Biochemist: The target is a bacterial molybdenum cofactor carrier, and the binder is a 79-residue minibinder.

Target sequence: MIEILISGGQAGADRAALDVAIRHGFPHWGWCPAGRKAEDGPIGGQYHLTETPSAKYFQRTEWNVRDADGTVVFTFGDRATGGSLRTIAFARKHGKPCLHISREHCYQPALDLQQFVELHNIKRLNVAGSRESKNPGIHLWVMGVIEDAFFWSENHPYTLGGPGEG

Starting binder: QLTIYIVRLDSEDEYVDFKLVILIELDGEQAIFFFNENNDMYFLSDDDDDDDAAEAGSDSEIEQELEAIARQILELLQQ

Predicted structure:
């Protein structure tokens, strides 16, 4: 089972992971660019992130892959492009498992994420993916996926293994 | 100090348009080059936007040298 959620703090998929962690009092951390750079301005202090020496996004991207047990990448489209391609390349460089979840192709993203974490015994999960400006709505979608994958029992204490009124 | 990582991608299994990645680290600088099935070379800008992926042609002397190294590596891999 995961023990910490890691991300780079960018608006969108990254930020969603941190917001879920904070919502549930769950450990979170990650490397962020020097200056806490993100598309919506400096990343807020509530996010427990450590700055890389560089302000370049790719350094924090690589270090988050390196320092996690595995990485999940969220996109709306079916092809990994841009920073998602870079994340996949870093995962292969560092010999780390990597899962790409596309909303367009994935029928049960929370189940896929659970199985990925279980298969690779991932405790430190790095979350990456599209930024909000490129895929409006991805923050909310990623929050829902992570909630369903790892916090289902906290939201539904009397209904194991399925959704219910609770 | 120069370090080169060569990574092969499986476009069918990973849903990517590239077959090969060459990552070069030189004196604390890093460049990543992607090659498609036609051996066209692409690189990414420092943001997460895939629209910034472009064929090589940088005006920077350092990036041009790293691009040349990446092309030489590709040629050797095809032998």
């Amino acid at each position: 089972m995961i023990e910490i959620l890691i991300s780079g703090g960018q608006a969108g998929a990254d930020r969603a992971a941190l917001d879920v962690a904070i919502r549930h009092g769950f450990p979170h951390w990650g490397w962020c660019p020097a200056g806490r750079k993100a598309e919506d301005g400096p990343i807020g202090g509530q996010y427990h992130l450590t700055e890389t020496p560089s302000a370049k996004y790719f350094q924090r991207t690589e270090w988050n892959v390196r320092d996690a047990d595995g990485t999940v990448v969220f996109t709306f489209g079916d092809r990994a492009t841009g920073g998602s391609l870079r994340t996949i390349a870093f995962a292969r460089k560092h010999g780390k498992p990597c899962l790409h979840i596309s909303r367009e192709h994935c029928y049960q993203p929370a189940l896929d994420l659970q199985q990925f974490v279980e298969l690779h015994n991932i405790k430190r999960l790095n979350v990456a993916g599209s930024r909000e400006s490129k895929n409006p709505g991805i923050h909310l979608w990623v929050m829902g996926v992570i909630e369903d994958a790892f916090f289902w029992s906290e939201n539904h204490p009397y209904t194991l293994g399925g959704p219910g009124e609770g | 100090q120069l370090t080169i990582y060569i990574v092969r991608l499986d476009s069918e299994d990973e849903y990517v348009d590239f077959k090969l990645v060459i990552l070069i680290e030189l004196d604390g600088e890093q460049a990543i080059f992607f090659f498609n099935e036609n051996n066209d070379m692409y690189f990414l800008s420092d943001d997460d936007d895939d629209d910034d992926a472009a064929e090589a042609g940088s005006d920077s002397e350092i990036e041009q040298e790293l691009e040349a190294i990446a092309r030489q590596i590709l040629e050797l891999l095809q032998q």

Where do they meet?

Structural biologist: Mainly along the target helix bearing Leu85, Arg86, Ala89, Phe90, Arg92 and Lys93, which the binder's strands cover. An acidic binder loop lies near the target's Lys56 and Lys134. All structures and outcomes here are computed, not measured.

Biochemist: Each round mutates the best design so far. What about glutamine in place of Glu25 and histidine in place of Asp50?

Structural biologist: Glu25 pairs with the target's Lys93 but sits near its like-charged Glu62; Asp50 grazes the target's Thr81 and Gly82. The ranking holds steady, so neither mutation stays. Both new residues make only glancing contact. Losing attraction and repulsion together at 25 may even out.

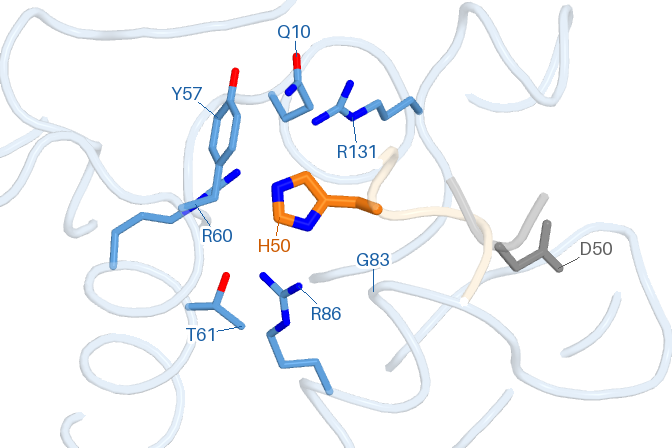
Histidine in place of Asp50 near the target's Arg86 and Arg131, with the old side chain gray, the new orange and target residues blue. In every panel, a dashed line is a polar contact in that particular model; only those that persist from model to model count as bonds in the text.

Biochemist: And phenylalanine in place of Leu23?

Structural biologist: Leu23, on the second strand, rests against the target's Phe90. The modelled interface improves, and this becomes the best design so far. Phe23 reaches the target's Ala89, Phe90 and Lys93, so the broad ring probably covers this greasy patch more fully. Elsewhere, Glu25's repulsion and a salt bridge from the binder's Asp51 disappear.

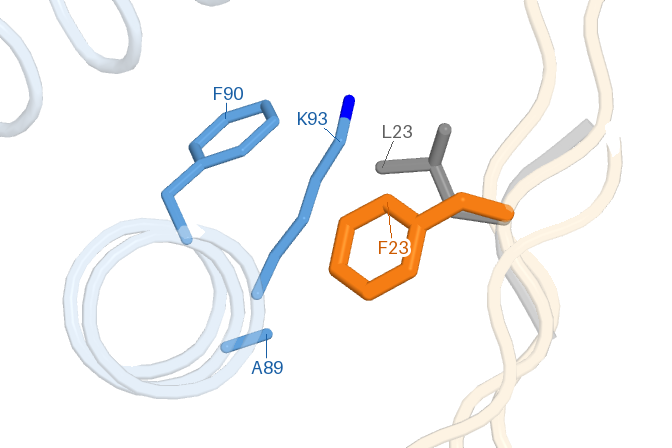
Phenylalanine in place of Leu23, with the target's Ala89, Phe90 and Lys93.

Biochemist: Glycine in place of Asp47, with glutamate in place of Asp51?

Structural biologist: In the acidic loop, Asp47 makes a backbone hydrogen bond to the target's Arg131, while Asp51 now has no steady partner. The design ranks about the same and is set aside. That bond goes, but the binder's Asp49 pairs with the target's Arg60, suggesting the loop can swap partners.

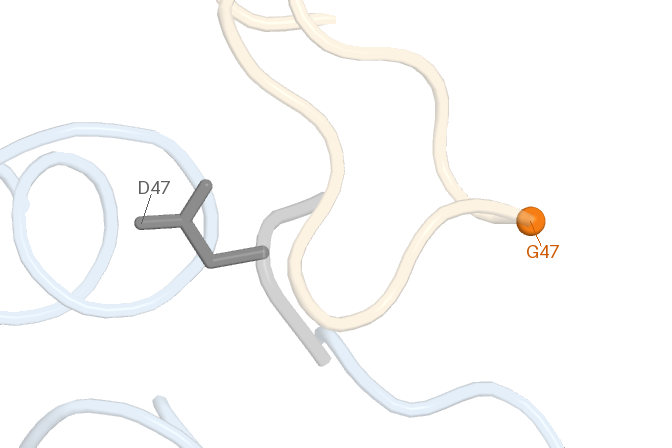
Glycine in place of Asp47, with no target residue close enough to draw.

Biochemist: How about leucine in place of Arg8 and glutamate in place of Asp48?

Structural biologist: Arg8, on the first strand, hydrogen-bonds through its backbone to the target's Arg92; Asp48 skims the target's Arg131. Predicted binding is unchanged, and neither is kept. Glu48 leans on the target's Tyr57, and Leu8 retains the bond, which needs no particular side chain.

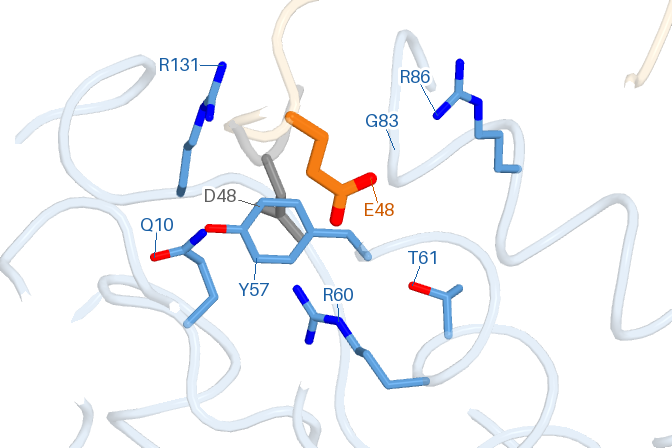
Glutamate in place of Asp48, with target residues including Tyr57 and Arg131.

Biochemist: What of tyrosine in place of Phe18, alanine in place of Val21, isoleucine in place of Phe34 and glycine in place of Asp50?

Structural biologist: Phe18 and Phe34 contact the target's Leu85, Val21 and Phe34 its Ala89, and Asp50 nothing consistently. The result is level by the score, so we move on without them. Tyr18 still covers Leu85, while Ala21 and Ile34 pull away. The binder's Leu9 reaches Ala89, perhaps compensating.

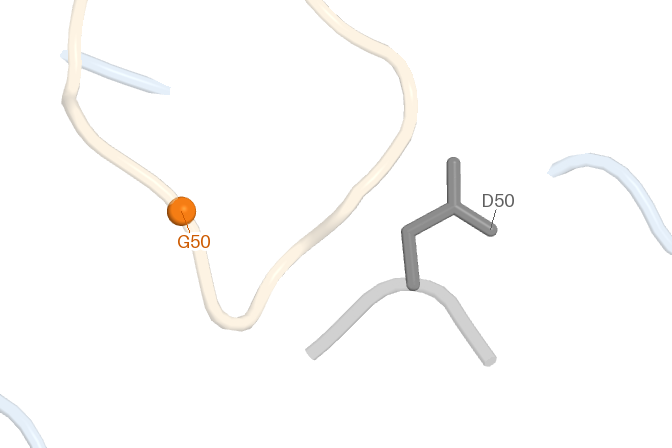
Glycine in place of Asp50, with no target residue within drawing range.

Biochemist: And glycine in place of Asp47 on its own?

Structural biologist: Asp47 has that backbone bond to the target's Arg131. The design is no more likely to bind, by the model, nor less, and is not adopted. Gly47 has no lasting contact, so the bond looks dispensable.

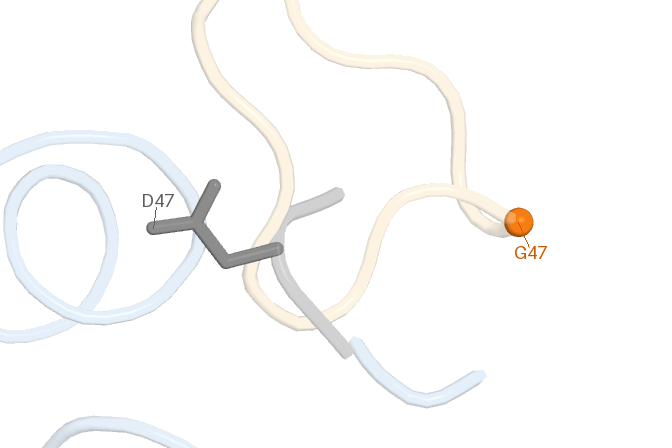
Glycine in place of Asp47, with no target residue near enough to show.

Biochemist: Proline in place of Asp10?

Structural biologist: This loop aspartate has no regular partner. The ranking barely moves, and Asp10 stays. Pro10 meets the target's Arg92, but the binder's Glu14 trades its salt bridge there for a backbone bond to the target's Arg79, plausibly an even exchange.

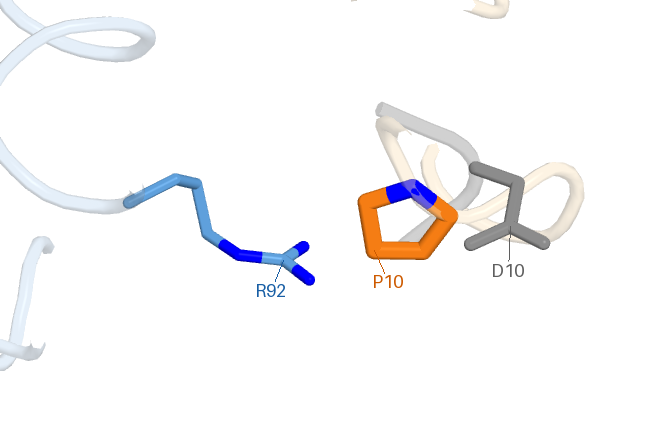
Proline in place of Asp10, beside the target's Arg92.

Biochemist: Now take aspartate in place of Phe34, asparagine in place of both Asp47 and Asp51, and serine in place of Asp52.

Structural biologist: Phe34, on the third strand, covers the target's Leu85 and Ala89. Of the aspartates, only Asp47 has a steady contact, with Arg131. The design ranks worse and is dropped. Asp34 hardly reaches Leu85. A charge facing nonpolar residues is a likely cost, though the loop also loses acidity and its Arg131 bond.

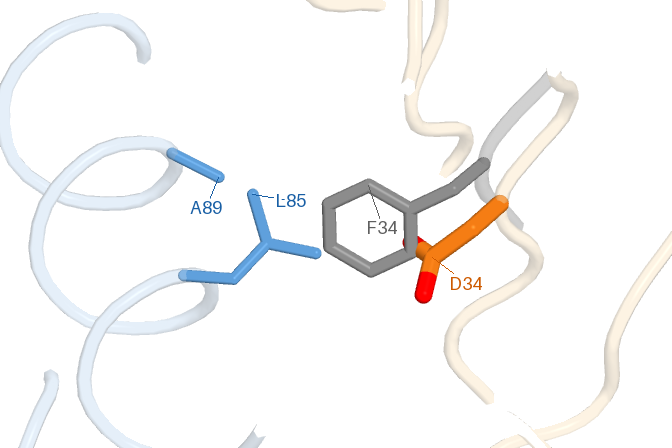
Aspartate in place of Phe34, with the target's Leu85 and Ala89.

Biochemist: Asparagine in place of Asp46?

Structural biologist: Asp46 lies against the target's Tyr57. The modelled interface is about as good as before, so the aspartate remains. Asn46 shifts to the target's Phe58, suggesting this charge is not essential.

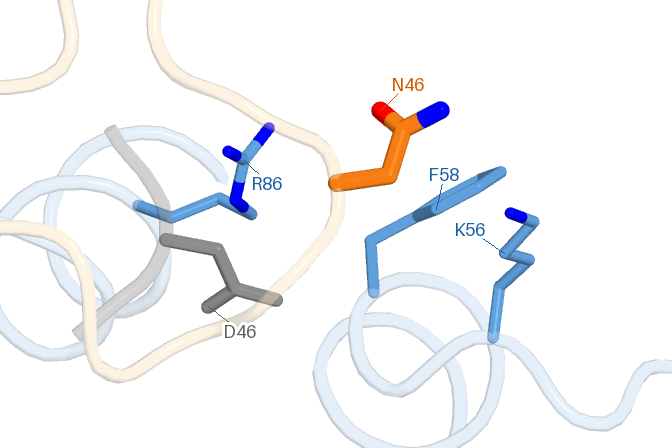
Asparagine in place of Asp46, near the target's Lys56, Phe58 and Arg86.

Biochemist: What about aspartate in place of Arg8 and valine in place of Asp17?

Structural biologist: Arg8 has its backbone bond to Arg92, and Asp17, in a loop, forms a salt bridge with the target's Arg79. The pair is predicted to diminish binding and is discarded. Asp8 keeps the bond, but Val17 only brushes Arg79, and the binder's Val16 leaves the target's Leu85. I suspect the lost salt bridge, although neither mutation appears alone.

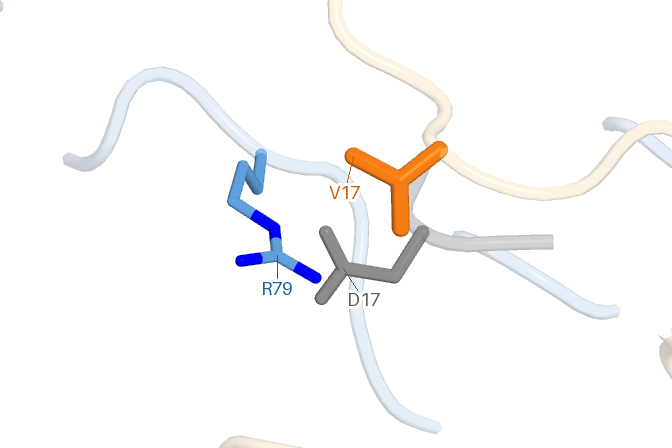
Valine in place of Asp17, with the target's Arg79.

Biochemist: Leucine in place of Ser45?

Structural biologist: Ser45, on the fourth strand, just touches the target's Arg86. The two designs rank alike, so serine stays. Leu45 makes a backbone hydrogen bond to Arg86, but its larger side chain apparently adds little.

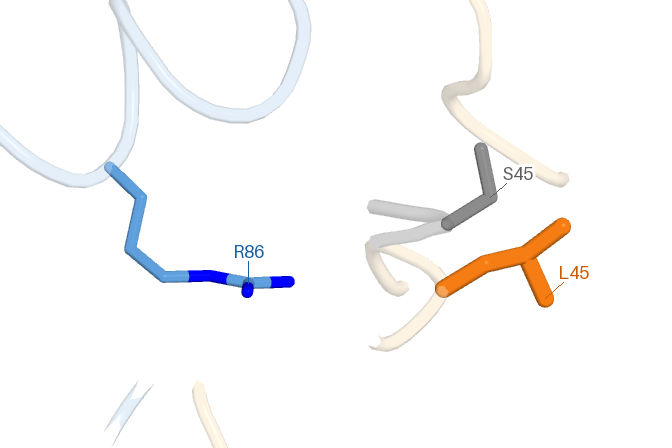
Leucine in place of Ser45, with the target's Arg86.

Biochemist: Glycine in place of Ile32, plus asparagine in place of Asp49?

Structural biologist: Ile32, on the third strand, sits against the target's Arg86 and Phe90, and Asp49 against its Tyr57. Predicted binding is similar, and neither carries forward. Gly32 loses its packing, and Asn49 drifts toward the target's Arg131 and Lys134. The contacts don't explain why this costs so little.

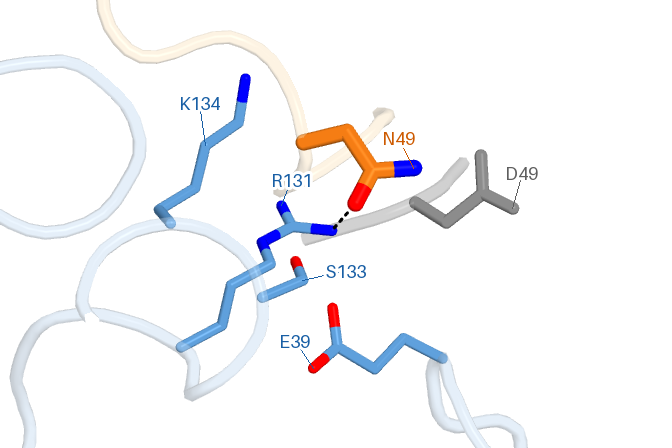
Asparagine in place of Asp49, near the target's Arg131 and Lys134.

Biochemist: Consider lysine in place of Tyr15, methionine in place of Phe34, arginine in place of Asp49 and tyrosine in place of Asp51.

Structural biologist: Tyr15 bonds backbone to backbone with the target's Ala80. Phe34 covers Leu85 and Ala89, Asp49 touches Tyr57, and Asp51 is free. The design is inferior by the score and goes no further. Lys15 keeps the bond and Tyr51 finds the target's Thr81 and Leu85, but Met34 loses Ala89 and Arg49 approaches the target's Arg131. Repulsion there may contribute, though no mutation is isolated.

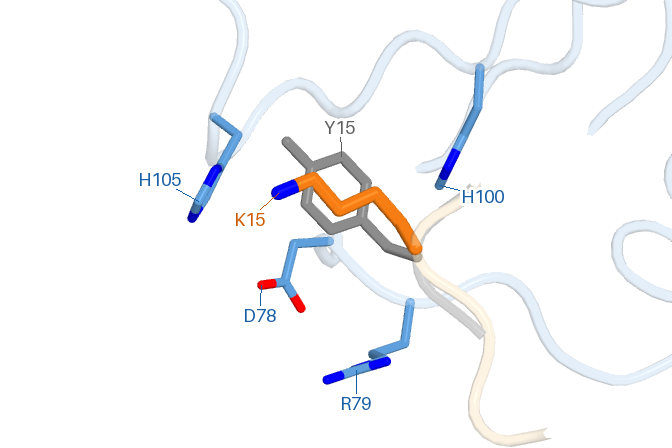
Lysine in place of Tyr15, with the target's Asp78, Arg79, His100 and His105.

Biochemist: And glutamate in place of Tyr5, alanine in place of Leu9, glutamine in place of Ser11 and arginine in place of Phe23?

Structural biologist: Tyr5 and Phe23 both lie on the target's Lys93, with Phe23 also covering Ala89 and Phe90. Leu9 rests on its Arg92, which Ser11 grazes. The modelled interface deteriorates sharply, and the set is rejected. No reliable binding arrangement emerges, so new contacts can't be read. Removing so much nonpolar surface at once probably undermines the fit.

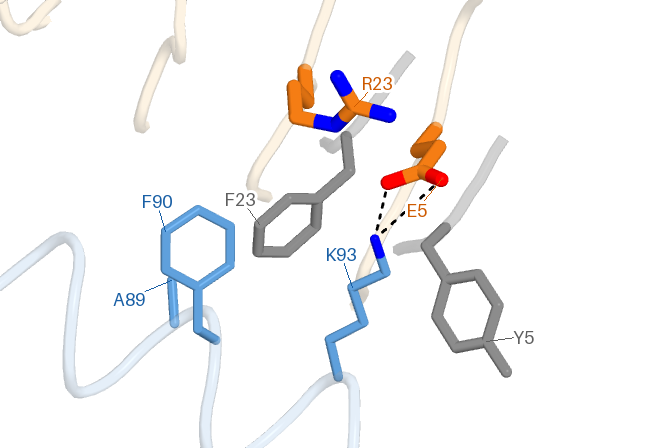
Arginine in place of Phe23 and glutamate in place of Tyr5, with the target's Ala89, Phe90 and Lys93.

Biochemist: Arginine in place of Gln30, with glycine in place of Asp47?

Structural biologist: Gln30, on the third strand, contacts the target's Phe58, and Asp47 bonds to Arg131. This design is more likely to bind, by the model, and becomes the best design so far. Arg30 keeps Phe58 and forms a salt bridge with the target's Glu62, despite its positive Lys93 nearby. The binder's Asp50 also pairs with the target's Arg86. Since Gly47 alone made no difference, arginine is the likelier cause.

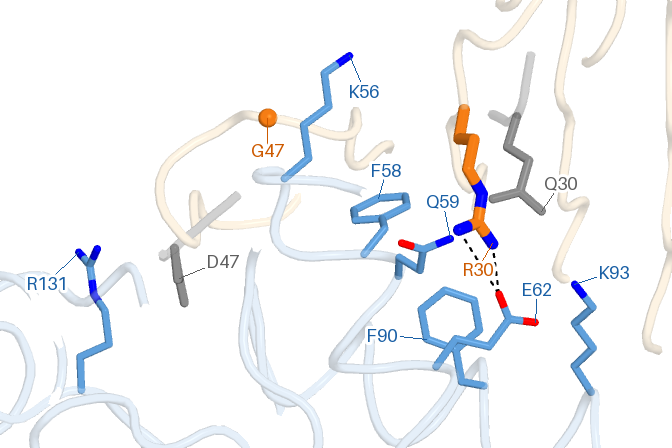
Arginine in place of Gln30 and glycine in place of Asp47, with target residues including Lys56, Phe58, Glu62 and Lys93.

Biochemist: What about alanine in place of both Ser11 and Val21, tryptophan in place of Phe18 and leucine in place of Ile62?

Structural biologist: Phe18, in a loop, rests on the target's Leu85, and Val21 now skims Ala89. The binder's Ser11 and helical Ile62 have no steady target contact. The combination is predicted to boost binding and is kept. Trp18 stays on Leu85, and the other mutations add no contact. Elsewhere, the binder's Val7 gains the target's Lys93, while its Glu14 and Tyr42 hydrogen-bond to the target's Arg79 and Gly82. The larger ring may help, but credit can't be assigned.

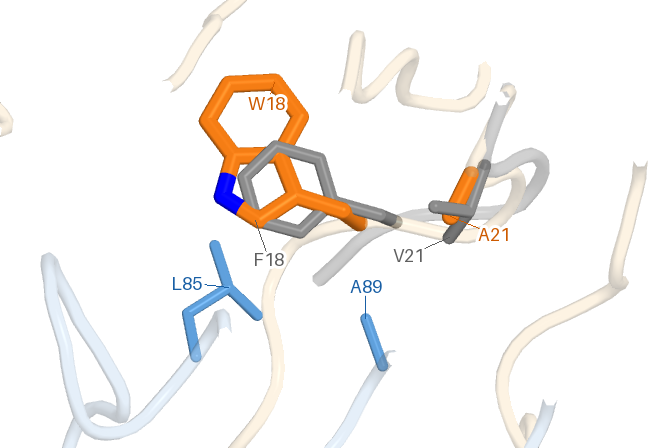
Tryptophan in place of Phe18 and alanine in place of Val21, with the target's Leu85 and Ala89.

Biochemist: Which design is best overall?

Structural biologist: That one, carrying Ala11, Trp18, Ala21, Phe23, Arg30, Gly47 and Leu62. It ranks far better than the start, with a confidently predicted interface.

Final binder: QLTIYIVRLDAEDEYVDWKLAIFIELDGERAIFFFNENNDMYFLSDGDDDDDAAEAGSDSELEQELEAIARQILELLQQ

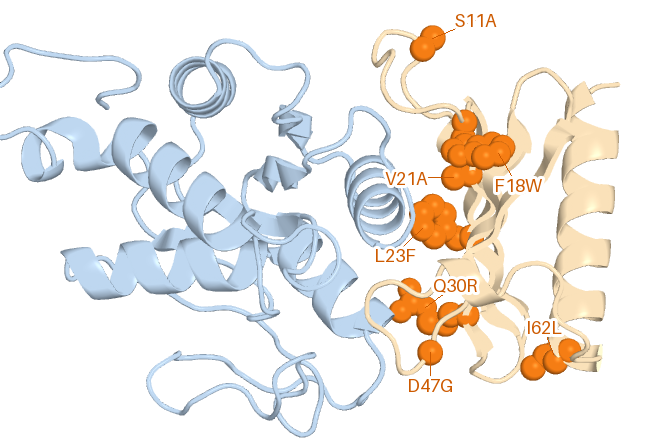
The final complex, with the target pale blue, the binder pale orange and side chains that differ from the start as orange spheres.

Biochemist: So what does this target want?

Structural biologist: The predictions favor aromatic cover for its helix. The clearest case is the binder's Phe23 over the target's Ala89, Phe90 and Lys93. The binder's Trp18 and Phe34 cover Leu85, while its Tyr5, Val7 and Leu9 lie along Arg92 and Lys93.

Around that patch, they favor complementary charges: the binder's Arg30 facing the target's Glu62, Asp17 facing Arg79, and an acidic loop facing Lys37, Arg60, Arg86 and Lys134, though individual aspartates in that loop seem replaceable. Binder positions 8 and 15 hydrogen-bond through the backbone, and those bonds survive side-chain changes.

Judging from combined mutations, the predictions argue against charges at binder positions 23 and 34, stripping bulk from 5 and 9, losing the acid at 17, and placing a positive residue near the target's Arg131.